Fitting a minibinder to a phage tail assembly chaperone

How can a small helical protein cover greasy side chains while accommodating the charges around them? That is the problem on this phage tail assembly chaperone from Methylobacteriaceae, where leucines and a tryptophan lie among acidic and basic residues. All structures and binding effects here are computed, not measured.

The target, possibly one domain of the protein: MKLKAFKTNSALLEQGRWVDDIPESGNLRLRVRGLGNVDYRTLLDRLVDAIPREKRLRGIDPRERDRVTGEAMAQTILLDWDNLYEDDAEQVKIPYSPELAKELLTNPDYARFYRAVLWAANLVADESEADLKDAEGK

The 68-residue starting binder: MRRETREERRRRRRRRRRRMLRMSGEEYFERFFNRLYPLYQGGDAGSSTALEILRFQTEILLEQFLSF

Computed backbone of the complex, before any changes:
């Protein structure tokens, strides 16, 4: 017993999980990886390091904070969505795209979407920890 | 053994939400901040900036929790 057990766990974390019943988000469904996954942390660290020091000296500049966290979440956390609509009648779905994900997560006009993704990612992280404890017989 | 259905997953998540609503705001903040904090240690960009970001995101989660 050894290698395949570790490989299986890593692959499951990379695929993400679908989340529904998200606060203030209607029937929106998001497929996300857990908050704090290694790819998110690695990318966030690189993006923060690239911020000019003058924008970090008295605490991180809020615009830079929002940009780097949103960009990192778009690339390493948000993988898909369903039930996002173009119109109030909910007849025309907007399909997932990486480009739109980045726009929605970095544009302050869509702060509610940012919060929805963050909620979902935290739920998945919490569930992943609980599932590992169950699998270990705890 | 069998895979959890979509409806079974929803029921499990509703039970989890109800349990979490019984937590104080302090217990909620401690649960998620302390879980994530060790994962951000060791970054070169300055651990203080990473901690600011972690606190920012944890405060958003707390606000969502308290707004139920």
């Amino acid at each position: 017993m050894k290698l395949k057990a570790f490989k299986t766990n890593s692959a499951l974390l990379e695929q993400g999980r679908w989340v529904d019943d998200i606060p203030e988000s209607g029937n929106l469904r998001l497929r996300v990886r857990g908050l704090g996954n290694v790819d998110y942390r690695t990318l966030l660290d690189r993006l923060v390091d690239a911020i000019p020091r003058e924008k970090r000296l008295r605490g991180i500049d809020p615009r830079e904070r929002d940009r780097v966290t949103g960009e990192a979440m778009a690339q390493t956390i948000l993988l898909d969505w369903d039930n996002l609509y173009e119109d109030d009648a909910e007849q025309v779905k907007i399909p997932y795209s990486p480009e739109l994900a980045k726009e929605l997560l970095t544009n302050p006009d869509y702060a509610r979407f940012y919060r929805a993704v963050l909620w979902a990612a935290n739920l998945v992280a919490d569930e992943s920890e609980a599932d590992l404890k169950d699998a270990e017989g705890k | 053994m069998r895979r959890e259905t979509r409806e079974e997953r929803r029921r499990r998540r509703r039970r989890r939400r109800r349990r979490m609503l019984r937590m104080s705001g302090e217990e909620y903040f401690e649960r998620f901040f302390n879980r994530l904090y060790p994962l951000y240690q060791g970054g070169d960009a300055g651990s203080s900036t990473a901690l600011e970001i972690l606190r920012f995101q944890t405060e958003i989660l707390l606000e969502q929790f308290l707004s139920f």

Residues belong to the binder unless marked as the target's.

What does round 1 achieve with F32N, L36S, I60E and Q64Y? In helix 2, F32 rests on target N122 and D126, and L36 on target L35. In helix 3, I60 meets target R115 and L118, and Q64 target R115 and W119. The variant is a far poorer predicted binder, with no reliable placement. Turning three hydrophobic residues polar probably removes too much packing.

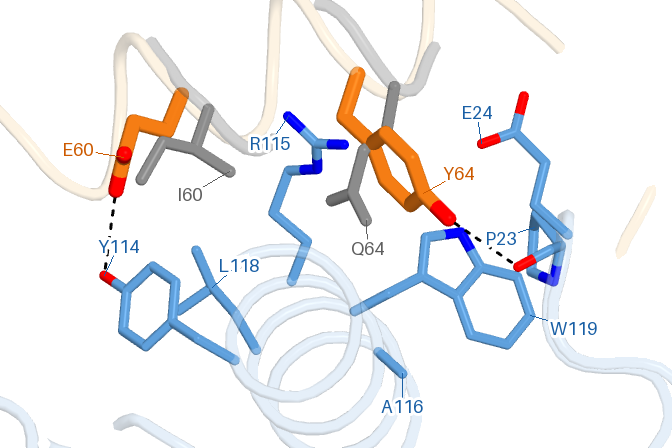
Q64Y and I60E near target R115, L118 and W119, with old side chains gray, new ones orange and target residues blue. Throughout, dashed lines are the polar contacts of just the one model drawn; the text goes by what most predictions agree on, which may be fewer bonds.

Round 2 brings R16W, E52F and F68W: do more aromatic rings help? R16, in helix 1, pairs with target D126; E52, in helix 3, hydrogen-bonds to the backbone of target I60; terminal F68 touches target P23 and W119. The set is predicted to weaken binding. The binder shifts, and W16 spreads over target W119, N122, L123 and D126, perhaps too little compensation for the lost salt bridge and backbone bond.

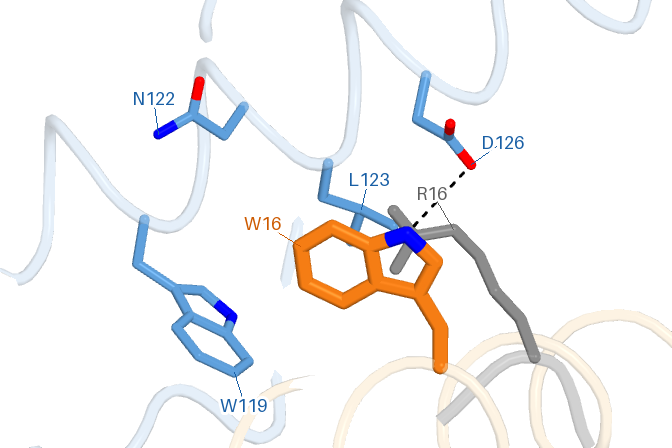
R16W beside target W119, N122, L123 and D126.

How do T5S, R9L, R19E and Q64M fare in round 3? Only Q64 has steady contacts, including a hydrogen bond to the backbone of target R115. This is a better predicted binder, and all four substitutions carry forward. M64 loses that bond but adds target P23 to its packing against target R115 and W119. Flexible, nonpolar methionine plausibly suits these rings, though the other substitutions may contribute.

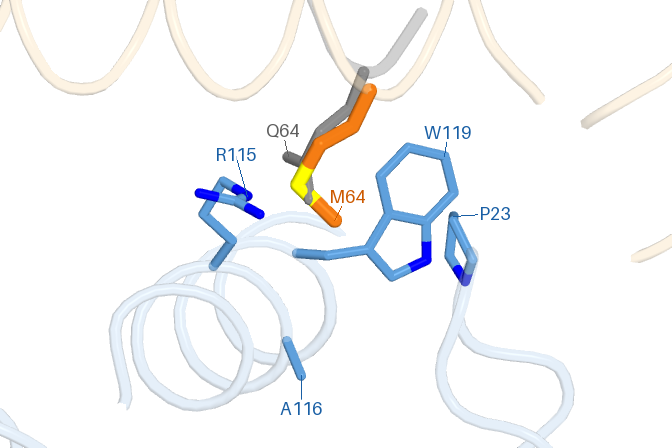
Q64M among target P23, R115 and W119.

What follows from R35L, E52S and F56I in round 4? R35, in helix 2, bonds to target N122 and E129, E52 holds its backbone bond, and F56, in helix 3, lies against target R65 and Y114. Together they are predicted to weaken binding. In a shifted complex, L35 and S52 only graze the target, while I56 meets target I60, R65 and T69. Lost polar bonds or altered packing could be responsible.

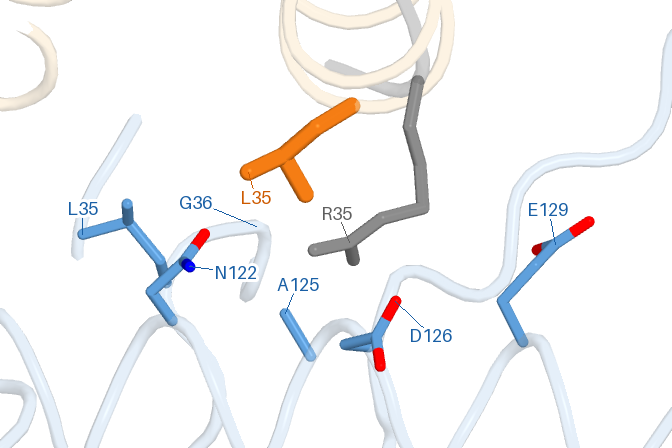
R35L near target N122, A125, D126 and E129.

Round 5 combines Y40Q, E52D, I53K and F68L; what happens? Y40 leans on target R41, E52 bonds to the target backbone, I53 nestles among target L44, I60 and T69, and F68 covers target P23 and W119. The result is a far poorer predicted binder. The binder moves, Q40 and L68 make no lasting contact, D52 pairs with target R56, and K53 with target D45 and D49. Lysine's charge probably fits badly in isoleucine's hydrophobic niche.

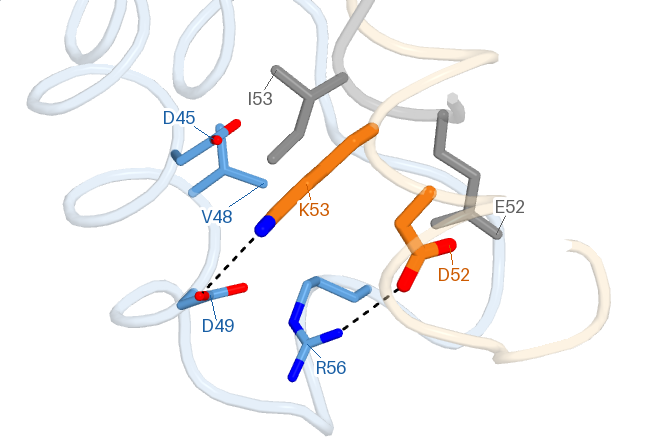
I53K and E52D near target D45, D49 and R56, with the old binder superimposed on the new pose.

And if round 6 pairs F68L with R3E? R3 has no steady partner, while F68 sits on target P23 and W119. The pair is predicted to strengthen binding and joins the best design so far. L68 keeps both contacts, and R17 bonds to the backbone of target D21. Leucine seems sufficient here, and E3 may ease the binder's crowding of positive charge, but the contacts do not settle which matters.

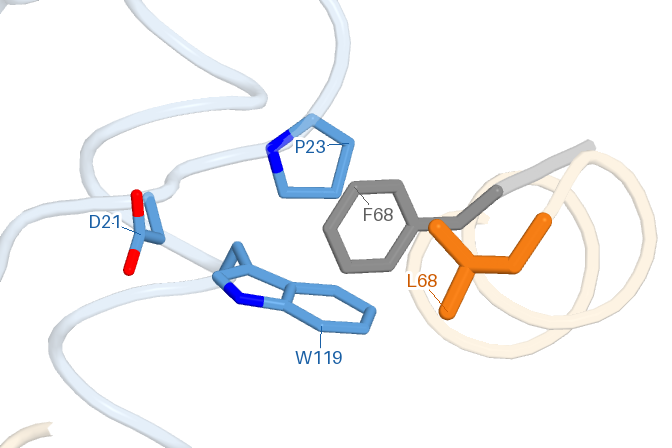
F68L beside target D21, P23 and W119.

Where do A45E, E52S and R55E lead in round 7? Along helix 3, A45 touches target D49, E52 bonds to the backbone of target I60, and R55 has no steady contact. They give a poorer predicted binder. Neither new glutamate finds a partner, and Y40 leaves target R41. Serine is probably too short for the backbone bond, and target D49 may repel E45.

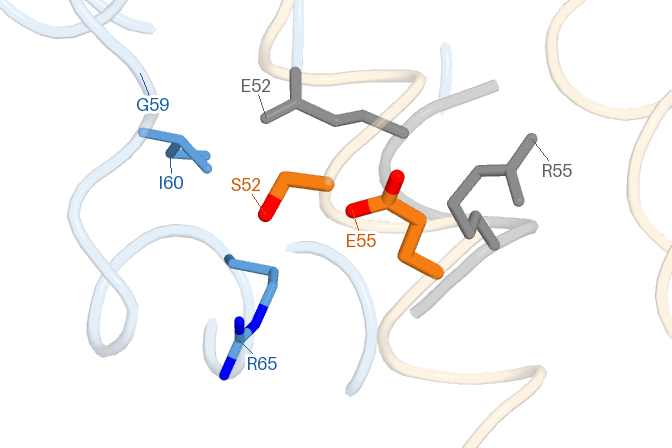
E52S and R55E near target G59, I60 and R65.

What about R35L and F56I alone, in round 8? R35 now forms salt bridges with target D126 and E129, and F56 rests on target R65. These substitutions are predicted to weaken binding greatly. The binder shifts again, with L35 just brushing target E129 and I56 against target I60 and R65. E52 is unchanged, so suspicion falls on the lost salt bridges, the lost ring, or both.

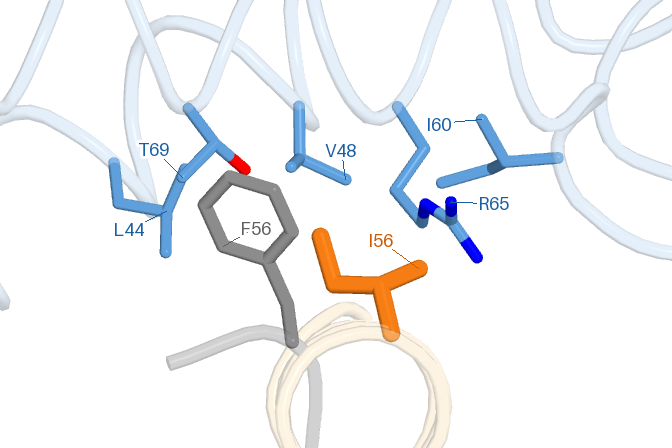
F56I near target I60, R65 and T69, with the old binder superimposed on the new pose.

Round 9 introduces R16F, R35K, G46M and I53L: with what effect? Both arginines pair with target D126, G46 skims target V48, and I53 fills its hydrophobic niche. A far poorer predicted binder emerges. K35 keeps its salt bridges but not the bond to target N122, L53 keeps the niche, and M46 finds no partner. F16 trades a salt bridge for packing on target L123 and D126, a possible cost, though the contacts hardly explain so large a drop.

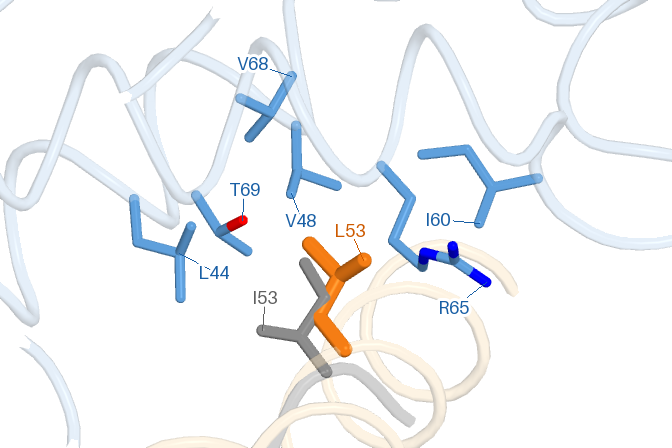
I53L among target L44, I60, R65 and T69.

How does round 10 turn out with R35N, A45K, E52M and L61M? R35 bridges target D126 and E129, A45 touches target D49, E52 bonds to the target backbone, and L61, in helix 3, sits on target L118, W119 and N122. The combination is predicted to weaken binding sharply, and no dependable complex forms. Methionine cannot replace E52's hydrogen bond, but no single cause stands out.

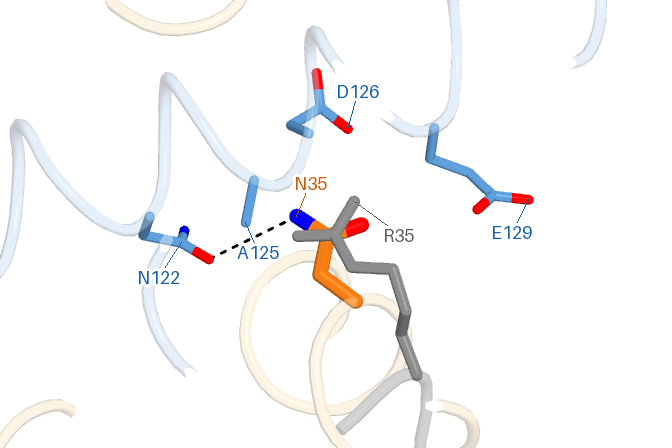
R35N near target N122, A125, D126 and E129.

What comes of R13V, R16E, R31P and E52F in round 11? R13, in helix 1, bonds to target E127 and the backbone of target W18. R16 and helix 2's R31 pair with target D126, and E52 has its backbone bond. This variant is a far poorer predicted binder, without a trustworthy placement. Stripping arginines from an acidic patch probably hurts, and proline may distort helix 2.

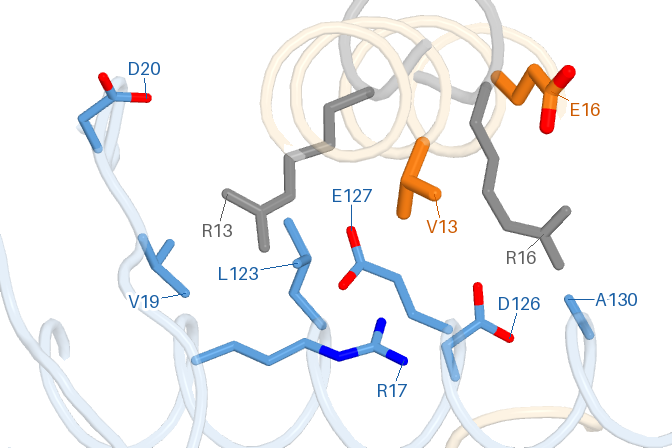
R13V and R16E near target L123, D126 and E127, with the variant superimposed on the earlier design's pose.

Round 12 tries R10M, R17E, L36F and F56Y; which way does it go? R10 pairs with target D20, R17 bonds to the backbone of target D21, L36 touches target L35, and F56 target R65. The substitutions are predicted to weaken binding. F36 adds target G36 and A125, and Y56 hydrogen-bonds to target R65 and D66. However, M10 and E17 lose contact, which may outweigh those gains.

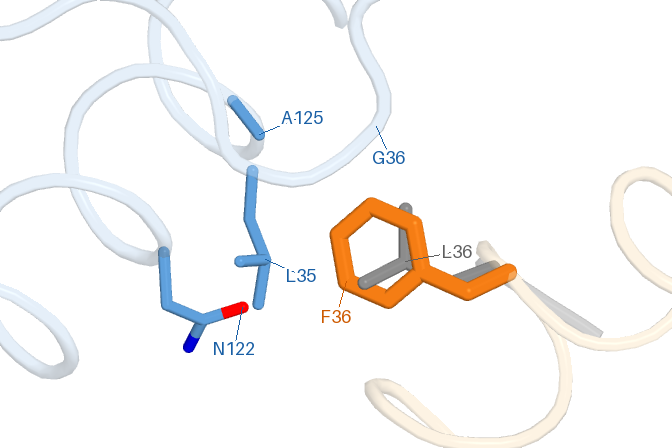
L36F beside target L35, G36 and A125.

What do R10H, R16Y and A45R do in round 13? The old residues meet target D20, D126 and D49, respectively. The design is a poorer predicted binder. H10 and R45 have no stable partners, while Y16 lies on target L123 and hydrogen-bonds to target D126. Neutral contacts seem an inadequate substitute for the lost salt bridges.

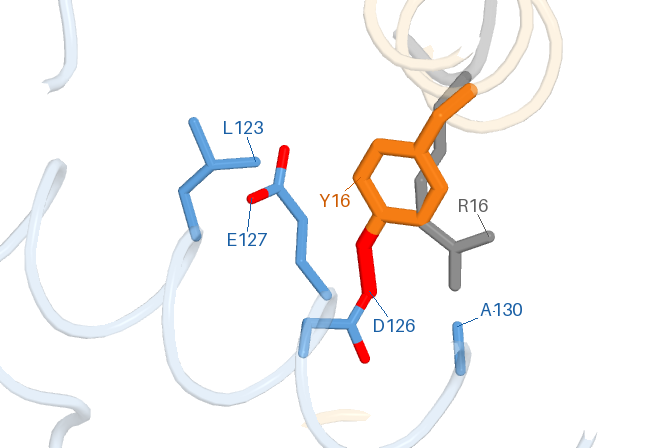
R16Y beside target L123, D126 and E127.

In round 14, how do F32L, R35Q, A45R and I53K perform? F32 covers target N122 and D126, R35 bridges target D126 and E129, A45 touches target D49, and I53 occupies its niche. They are predicted to weaken binding severely. The binder shifts, L32 and R45 lose contact, and Q35 hydrogen-bonds to R35's acidic partners. K53 again turns to target D45 and D49, suggesting that these salt bridges cannot replace hydrophobic packing.

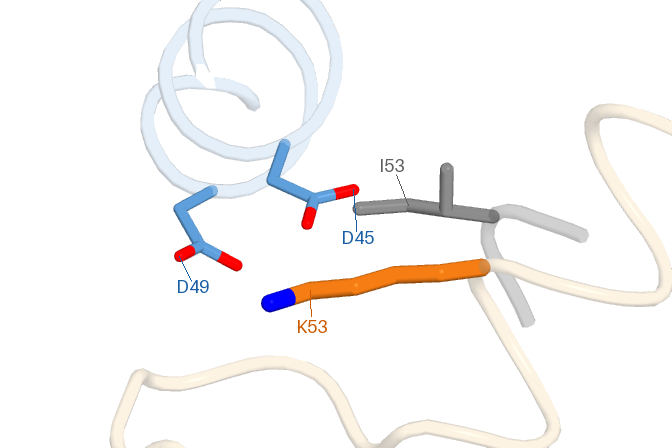
I53K near target D45 and D49, with the old binder superimposed on the new pose.

Round 15 makes R35L, T49V and S67R: what results? R35 holds its salt bridges, while in helix 3, T49 touches target V48 and I60, and S67 grazes target E24. This is a better predicted binder, and all three are kept. L35 packs against target A125, D126 and E129, V49 offers threonine's partners a fully nonpolar surface, and R67 pairs with target E24 despite nearby target R115. The credit is shared, but R35 is evidently dispensable here, making F56I the likelier problem in rounds 4 and 8.

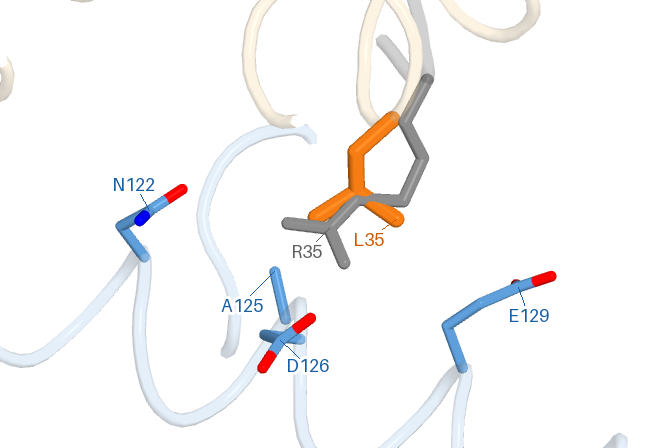
R35L against target A125, D126 and E129.

How does the design respond to R13L, R31L and L39Q in round 16? R13 bonds to target W18 and E127, R31 pairs with target D126, and L39, in helix 2, touches target G36. The trio is predicted to weaken binding greatly. The binder shifts: L13 lands on target W119, L31 loses contact, and Q39 bonds to the backbone of target G36. As in round 11, removing R13 and R31 together probably loosens the hold on the acidic patch.

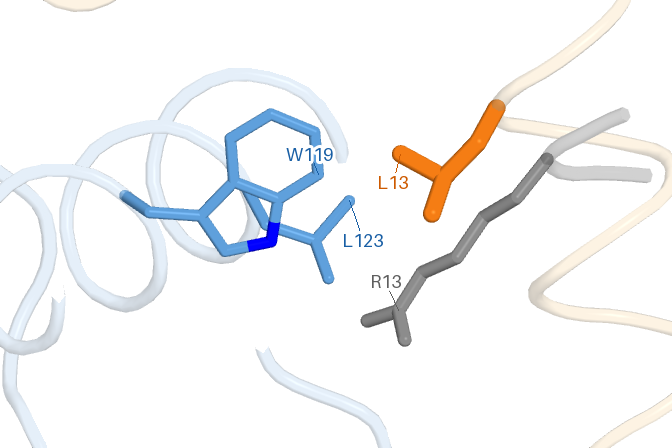
R13L near target W119 and L123, with the old binder superimposed on the new pose.

The best design overall comes from round 15 and carries R3E, T5S, R9L, R19E, R35L, T49V, Q64M, S67R and F68L. It is a far better predicted binder than the start, with a confidently modelled interface.

Its sequence: MREESREELRRRRRRRRREMLRMSGEEYFERFFNLLYPLYQGGDAGSSVALEILRFQTEILLEMFLRL

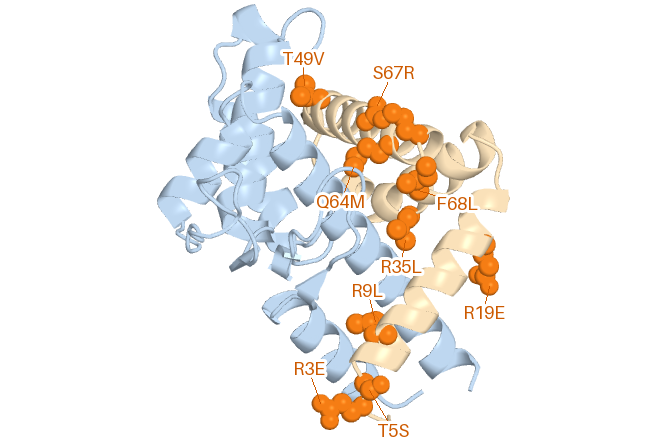
The whole final complex, with the target pale blue, the binder pale orange and side chains that differ from the start as orange spheres.

What does this target want? The predictions favor a largely hydrophobic face along helix 3 and the tail: V49 and I53 against target V48, I60 and L44, then I60, L61, M64 and L68 over target L118, W119 and P23. Within that face they favor a ring at 56 and glutamate at 52 for the backbone bond. Q57, never varied, hydrogen-bonds to target Y40 and Y114. Helix 2 adds packing through F32, L35, L36, L39 and Y40.

Around this core, the predictions favor arginines at 13, 16 and 31 for target D126 and E127, at 17 for the backbone of target D21, and at 67 for target E24. They disfavor lysine at 53, isoleucine at 56, charge at 45, and trading the helix 1 arginines that bond to the target for neutral residues. Because every round changes several positions, each preference remains an inference.